Nanobody variants against a HicB family protein

The target is a HicB family protein from the Patescibacteria group.

Target sequence: MRKYKNTLQKGSVRYVVFKENDVWYAAGLEFNIVESGDTPQEAILLLFESLSGYVESAKKIKSRPNILNQTTNDEYETMWQNSQKDKEQTKNIFSSGILNMNQILQGLPVPA

Starting nanobody, numbered sequentially along the chain: EVQLVESGGGLVQAGGSLRLSCVASGITVGNAVLAWYRQPPGNERDWVATIMGGLEIYADSVKGRFTVSRDNAKNTLYLQMNSLEPEDTATYYCWDYDYNIWGQGTLVTVSS

The predicted pose of the binder on its target:
Amino acid sequence: MRKYKNTLQKGSVRYVVFKENDVWYAAGLEFNIVESGDTPQEAILLLFESLSGYVESAKKIKSRPNILNQTTNDEYETMWQNSQKDKEQTKNIFSSGILNMNQILQGLPVPA
Amino acid sequence: EVQLVESGGGLVQAGGSLRLSCVASGITVGNAVLAWYRQPPGNERDWVATIMGGLEIYADSVKGRFTVSRDNAKNTLYLQMNSLEPEDTATYYCWDYDYNIWGQGTLVTVSS
Repeated sequence: MRKYKNTLQKGSVRYVVFKENDVWYAAGLEFNIVESGDTPQEAILLLFESLSGYVESAKKIKSRPNILNQTTNDEYETMWQNSQKDKEQTKNIFSSGILNMNQILQGLPVPA
Repeated sequence: EVQLVESGGGLVQAGGSLRLSCVASGITVGNAVLAWYRQPPGNERDWVATIMGGLEIYADSVKGRFTVSRDNAKNTLYLQMNSLEPEDTATYYCWDYDYNIWGQGTLVTVSS
């Protein structure tokens, strides 16, 4: 049974936004993509652009599903698990959540 | 020119609710990457929430209590704030990512 969570048509990517050494980071777990910024929203916006570009590139070359279902980094996995527990105890994790593949494929809106 | 104007702030008791509005001109809210920030008295501006495409991203401190949304017909961004706590006291700003434009802010005071 070869069922991947993520395919080019469906799935989701978990993310965490955290601060480390006065730099903001945003990590997308299933793609092992990490971006940084001067602010948390900059980091998450750059992450979203990178996730969108990654999936777009995978579609162009018709990549196998494994690149969308990578083994997650233990550190980011721990952060995500902790963020799902008690909100008051996630002092170094600023934001976490799930981005679905439809949202990733749409990309950021373009200003008129 | 791009302008953002916040309104809806005021005095509210702890546990109460309040909805902020940010009316935009010079951009189309449905096509924009928009955010809410807040600046507590004597502190730096903190990110609250971002809306981009069909995606809403929240700081963990407000997740579950605050909801960002938009009304494309009115070209308006909203922040619905529920279960307000005294630490939510701040001047709330809306912000446009692409133009790096801030509104003038609206004061929210949460009394115990």

All structures are computed, and every statement about binding comes from a prediction of the interface, not a measurement.

The first variant carries G53Y in CDR2, and its predicted grip on the target loosens. The glycine only grazes target P109, and with tyrosine the complex has no reliable pose. The large ring may not fit the starting arrangement, which remains the parent sequence.

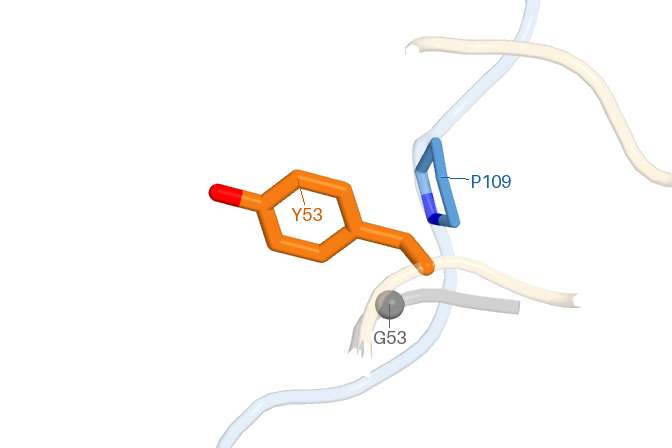
G53Y near target P109, with the old side chain gray, the new one orange and target residues blue. Throughout, dashed lines are the polar contacts of just the one model drawn; only those that persist from model to model count as bonds in the text.

The next variant pairs G53Y with D98K in CDR3. The expected effect on affinity is beneficial. The nanobody shifts, and Y53 lies against target F48 and Q106 and hydrogen-bonds to the G107 backbone. Position 98 moves from target P111 to P109 and forms a backbone hydrogen bond with A112, while binder W47 gains a bond to target Q41. Since tyrosine alone loses, D98K plausibly permits a pose that accommodates the ring. Both changes enter the parent sequence.

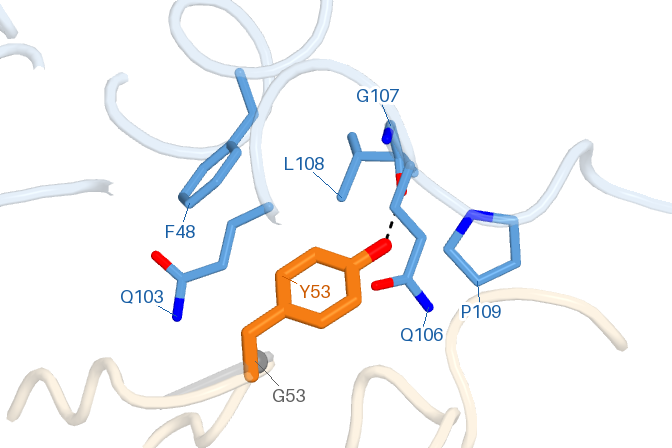
G53Y with target F48, Q103 and Q106 to P109, the old binder overlaid on the new pose.

Predicted affinity for the Y99I variant goes down sharply. This CDR3 tyrosine rests on target A112, and isoleucine leaves the pose uncertain. That peripheral contact hardly explains so large a loss; the ring may also support the loop's shape.

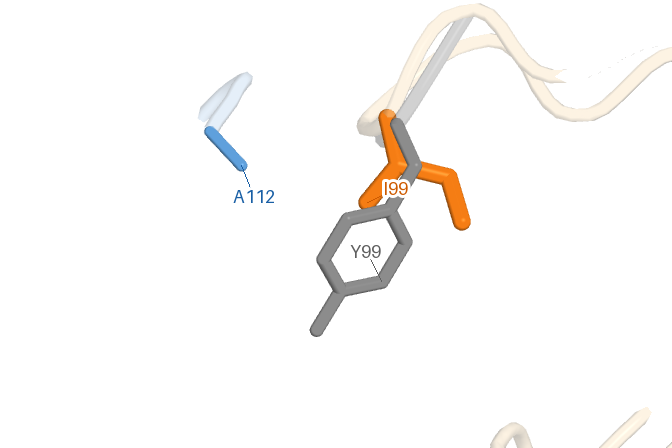
Y99I with target A112, overlaid on the earlier pose.

The modelled grip of the V33T variant loosens greatly. V33, in CDR1, sits against target P109, and no dependable pose emerges with threonine. The side chains are similar in size, so the likely problem is a hydroxyl replacing a methyl beside a nonpolar surface.

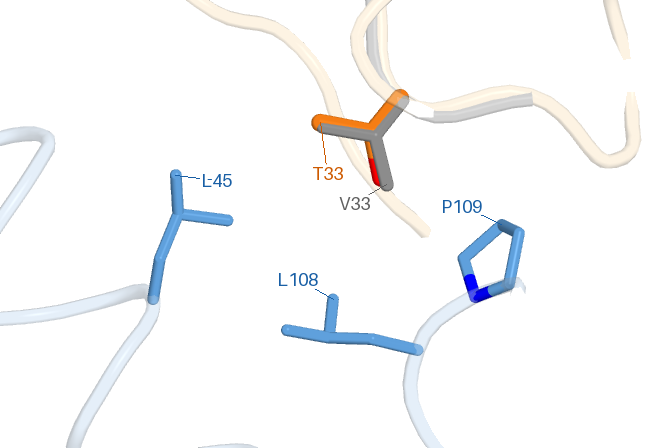
V33T with target L45, L108 and P109, overlaid on the earlier pose.

For L55I in CDR2, essentially no effect on affinity is expected. Leucine contacts target Y15, and isoleucine also reaches I44 and L99. Binder M52 picks up target L108 as binder Y97 lets go of it. The hydrophobic packing seems rearranged without net benefit, and the parent sequence keeps leucine.

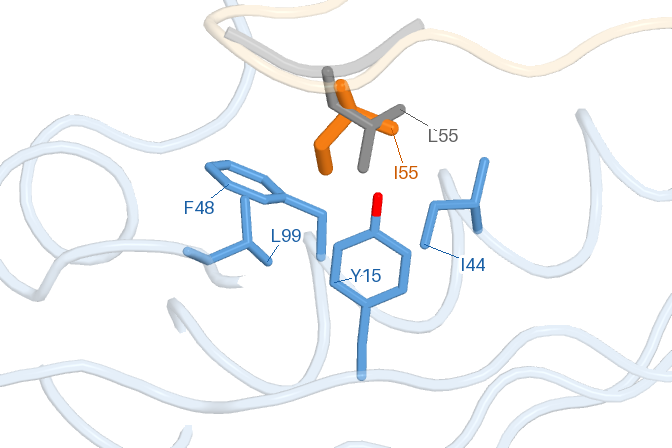
L55I with target Y15, I44, F48 and L99.

Predicted affinity falls steeply with T50D. The CDR2 threonine both hydrogen-bonds to target Q41 and packs against it, whereas aspartate gives no trustworthy pose. A carboxylate is costly to bury, and probably cannot replace a neutral hydroxyl and methyl here.

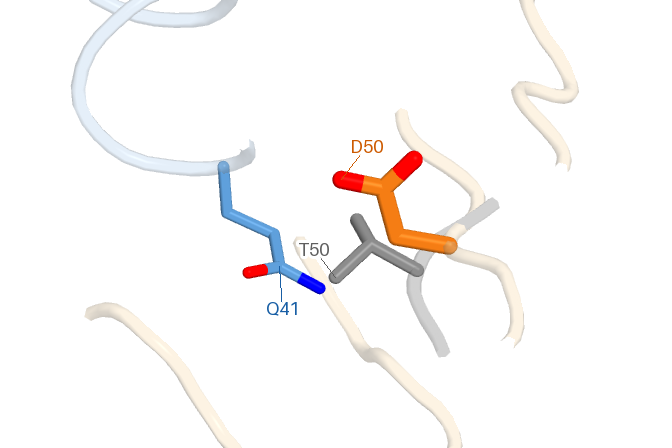
T50D with target Q41.

The computed grip of the W95F variant is much looser. W95, at the base of CDR3, only brushes target Q41, yet phenylalanine leaves the complex without a settled pose. Direct contacts do not account for this, though the larger ring could brace the binding face.

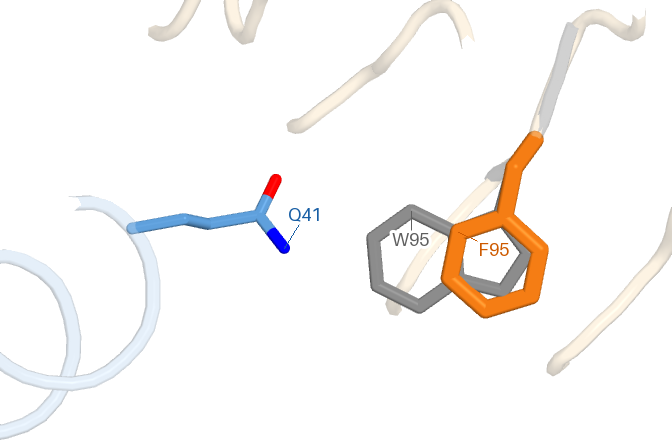
W95F with target Q41, overlaid on the earlier pose.

The predicted effect of Y58F on affinity is detrimental. This CDR2 position trades a glancing contact with target F94 for one with S95. Binder W47 and A59 gain packing on target F94, but binder T50 no longer packs against target Q41. The cost of removing the hydroxyl may therefore be indirect, and tyrosine stays.

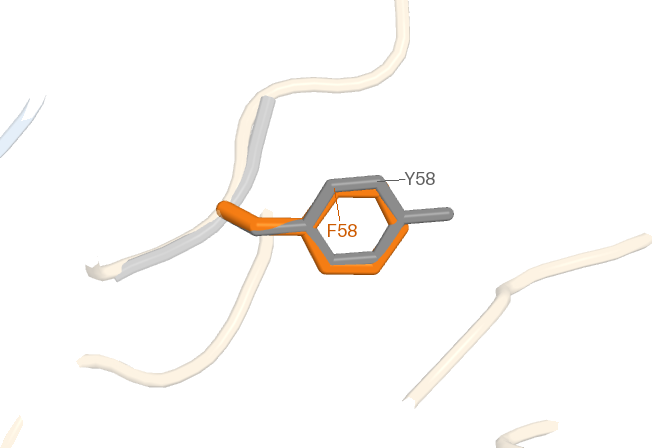
Y58F, with the old binder overlaid on the new pose.

Predicted affinity for the M52V variant goes up. The CDR2 methionine contacts target L45, and valine covers both L45 and F48. Binder V33 also reaches target L45, while binder Y53 adds packing on target L99 and moves a hydrogen bond from the G107 backbone to that of Q103. A compact, branched side chain apparently lets the neighbours settle against this hydrophobic patch. M52V joins the parent sequence.

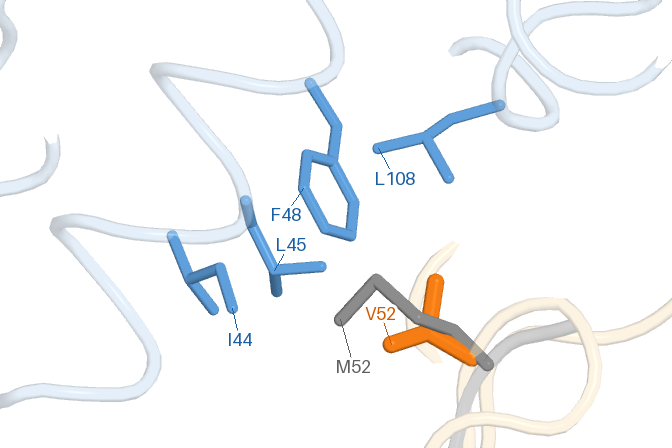
M52V with target I44, L45, F48 and L108.

The modelled grip of the Y53S variant weakens drastically. The tyrosine now lies among target F48, L99, Q103, G107 and L108, with hydrogen bonds to the backbone of Q103 and L108. Serine yields no reliable pose. It keeps a hydroxyl but presumably lacks the reach and surface to fill this site.

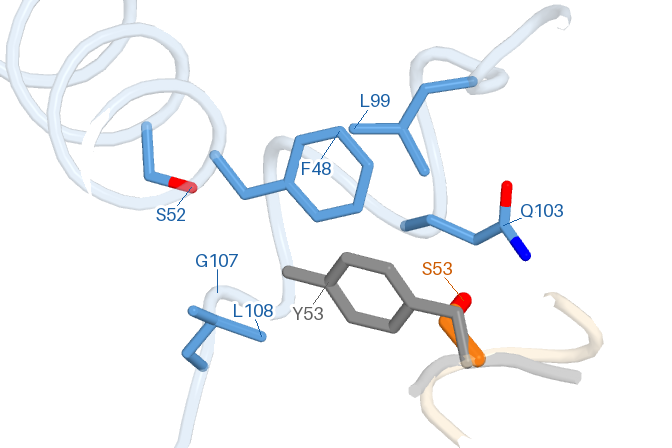
Y53S with target F48, S52, L99, Q103, G107 and L108, overlaid on the earlier pose.

For K98M, the expected effect on affinity is strongly detrimental. Lysine runs along target P109 and V110 and makes a backbone hydrogen bond with A112; with methionine the pose is unresolved. Methionine could in principle make the same contacts, so the positive charge may matter, although no salt bridge appears.

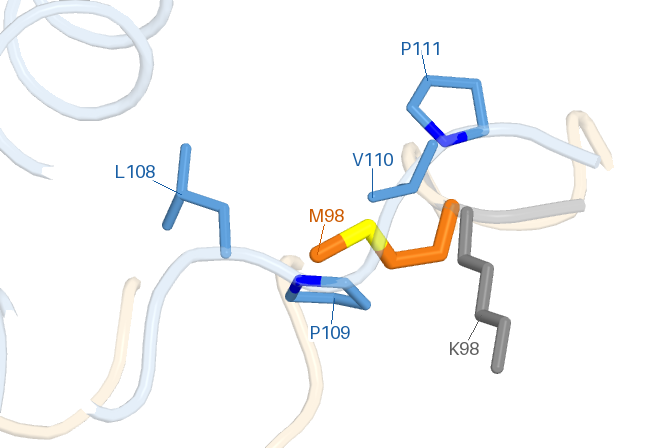
K98M with target L108, P109, V110 and P111, overlaid on the earlier pose.

Predicted affinity rises with G54D. The CDR2 glycine has no consistent contact, whereas aspartate hydrogen-bonds to target Q103, whose amide is a natural partner for a carboxylate. That bond is the likely source of the gain, which comes even though binder Y99 leaves target A112. D54 is carried forward.

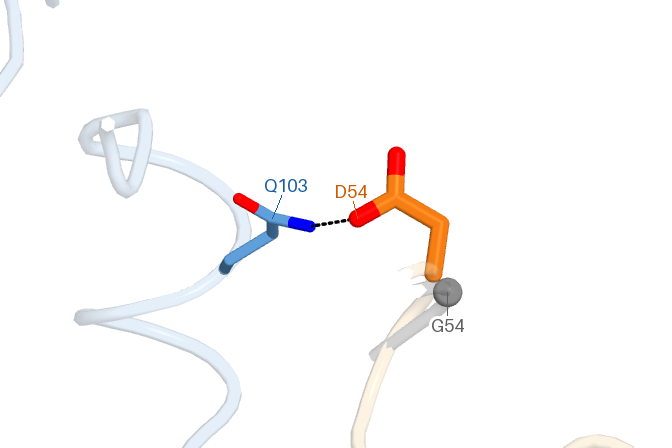
G54D with target Q103.

L55I is tried again, now alongside V52 and D54, and the predicted grip tightens. Both side chains contact target Y15 and F48, so the differences lie elsewhere: binder V33 and V52 gain target L108, and binder K98 gains target V110. Isoleucine's branching may seat the altered loop better, which would explain why the change was neutral before. It enters the parent sequence.

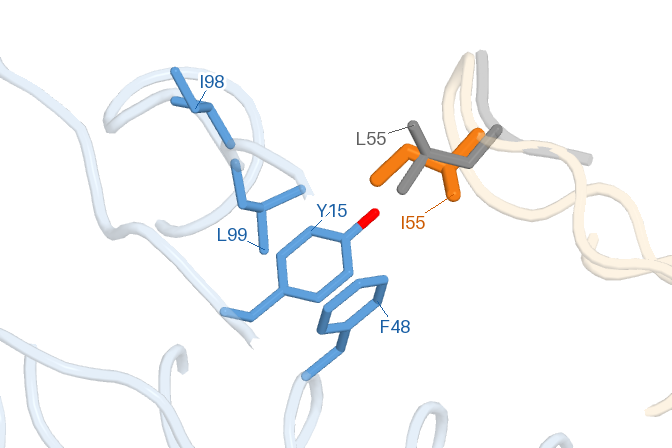
L55I with target Y15, F48, I98 and L99.

The next variant combines A35P in CDR1 with D54E, and the computed effect on affinity is severely detrimental. Proline presses on target Q41, which alanine only skims, while glutamate loses the hydrogen bond to target Q103. Binder V52 comes away from target L45 and L108, and binder Y53 from target L99, despite some new contacts nearby. Proline may distort its strand and glutamate may be too long, but this variant cannot separate the two.

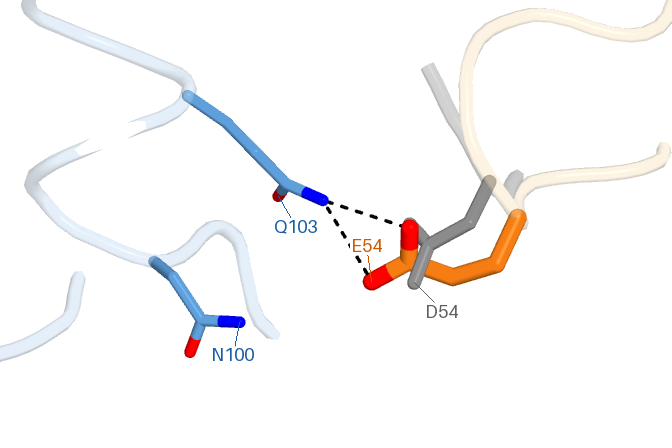
D54E with target N100 and Q103.

Predicted affinity for the A35Q variant drops heavily. Glutamine makes only faint contact with target Q41 and L45, while binder Y37, W47 and T50 all lose their hydrogen bonds to target Q41. New bonds from binder Y53 to target Q106 and G107 do not compensate. Alanine probably serves by leaving room for the network around Q41.

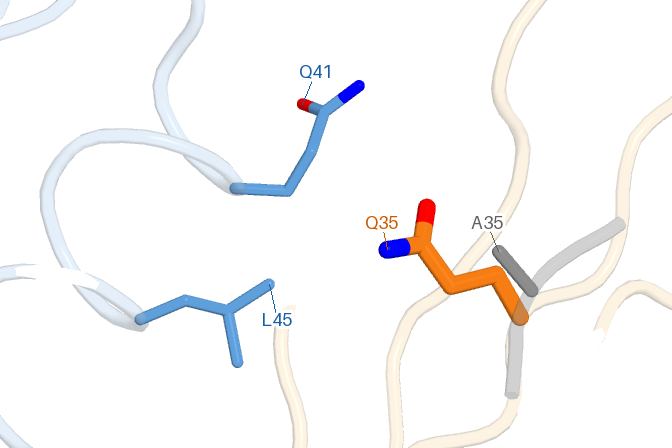
A35Q with target Q41 and L45.

The modelled grip of the Y97I variant slackens considerably. This CDR3 tyrosine spans target L45 and P111 and hydrogen-bonds to E49, and isoleucine produces no convincing pose. A shorter, purely nonpolar side chain cannot make that bond and is unlikely to bridge the same surfaces.

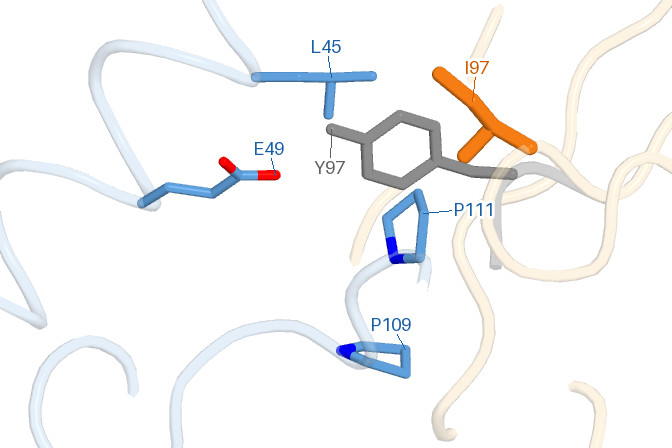
Y97I with target L45, E49, P109 and P111, overlaid on the earlier pose.

The best design overall carries M52V, G53Y, G54D, L55I and D98K. It is predicted to bind far better than the starting nanobody, with a confidently modelled interface.

Final sequence: EVQLVESGGGLVQAGGSLRLSCVASGITVGNAVLAWYRQPPGNERDWVATIVYDIEIYADSVKGRFTVSRDNAKNTLYLQMNSLEPEDTATYYCWDYKYNIWGQGTLVTVSS

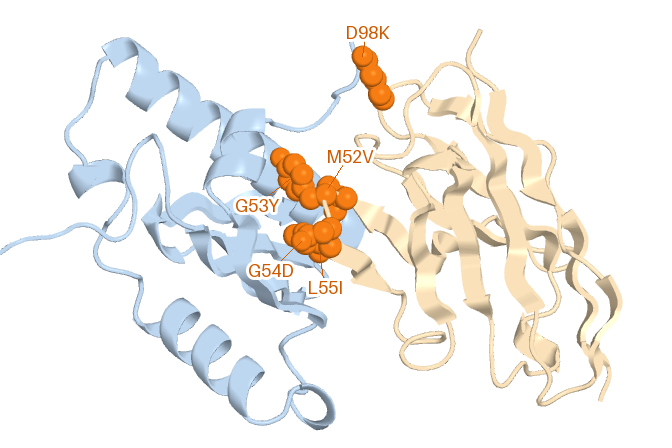
The final complex, with the target pale blue, the binder pale orange and side chains that differ from the start as orange spheres.

The predictions favor a binder that covers the target's hydrophobic patch at Y15, L45, F48, L99, L108 and P109. Compact, branched nonpolar residues suit binder positions 33, 52 and 55. Tyrosine at 53 supplies broad packing and a backbone hydrogen bond, but is favored only once lysine is present at 98, where it lies along target P109 and V110.

Polar target residues call for well-placed partners: binder Y37, W47 and T50 around target Q41, binder D54 for target Q103, and binder Y97 for target E49. Framework residues W47, D60 and K63 also rest against target F94.

The predictions argue against polarity at binder position 33, a negative charge at 50, a bulkier residue at 35, methionine at 98, and shrinking the tyrosines at 53 and 97. They also favor keeping binder Y58, W95 and Y99, even though these make little direct contact with the target.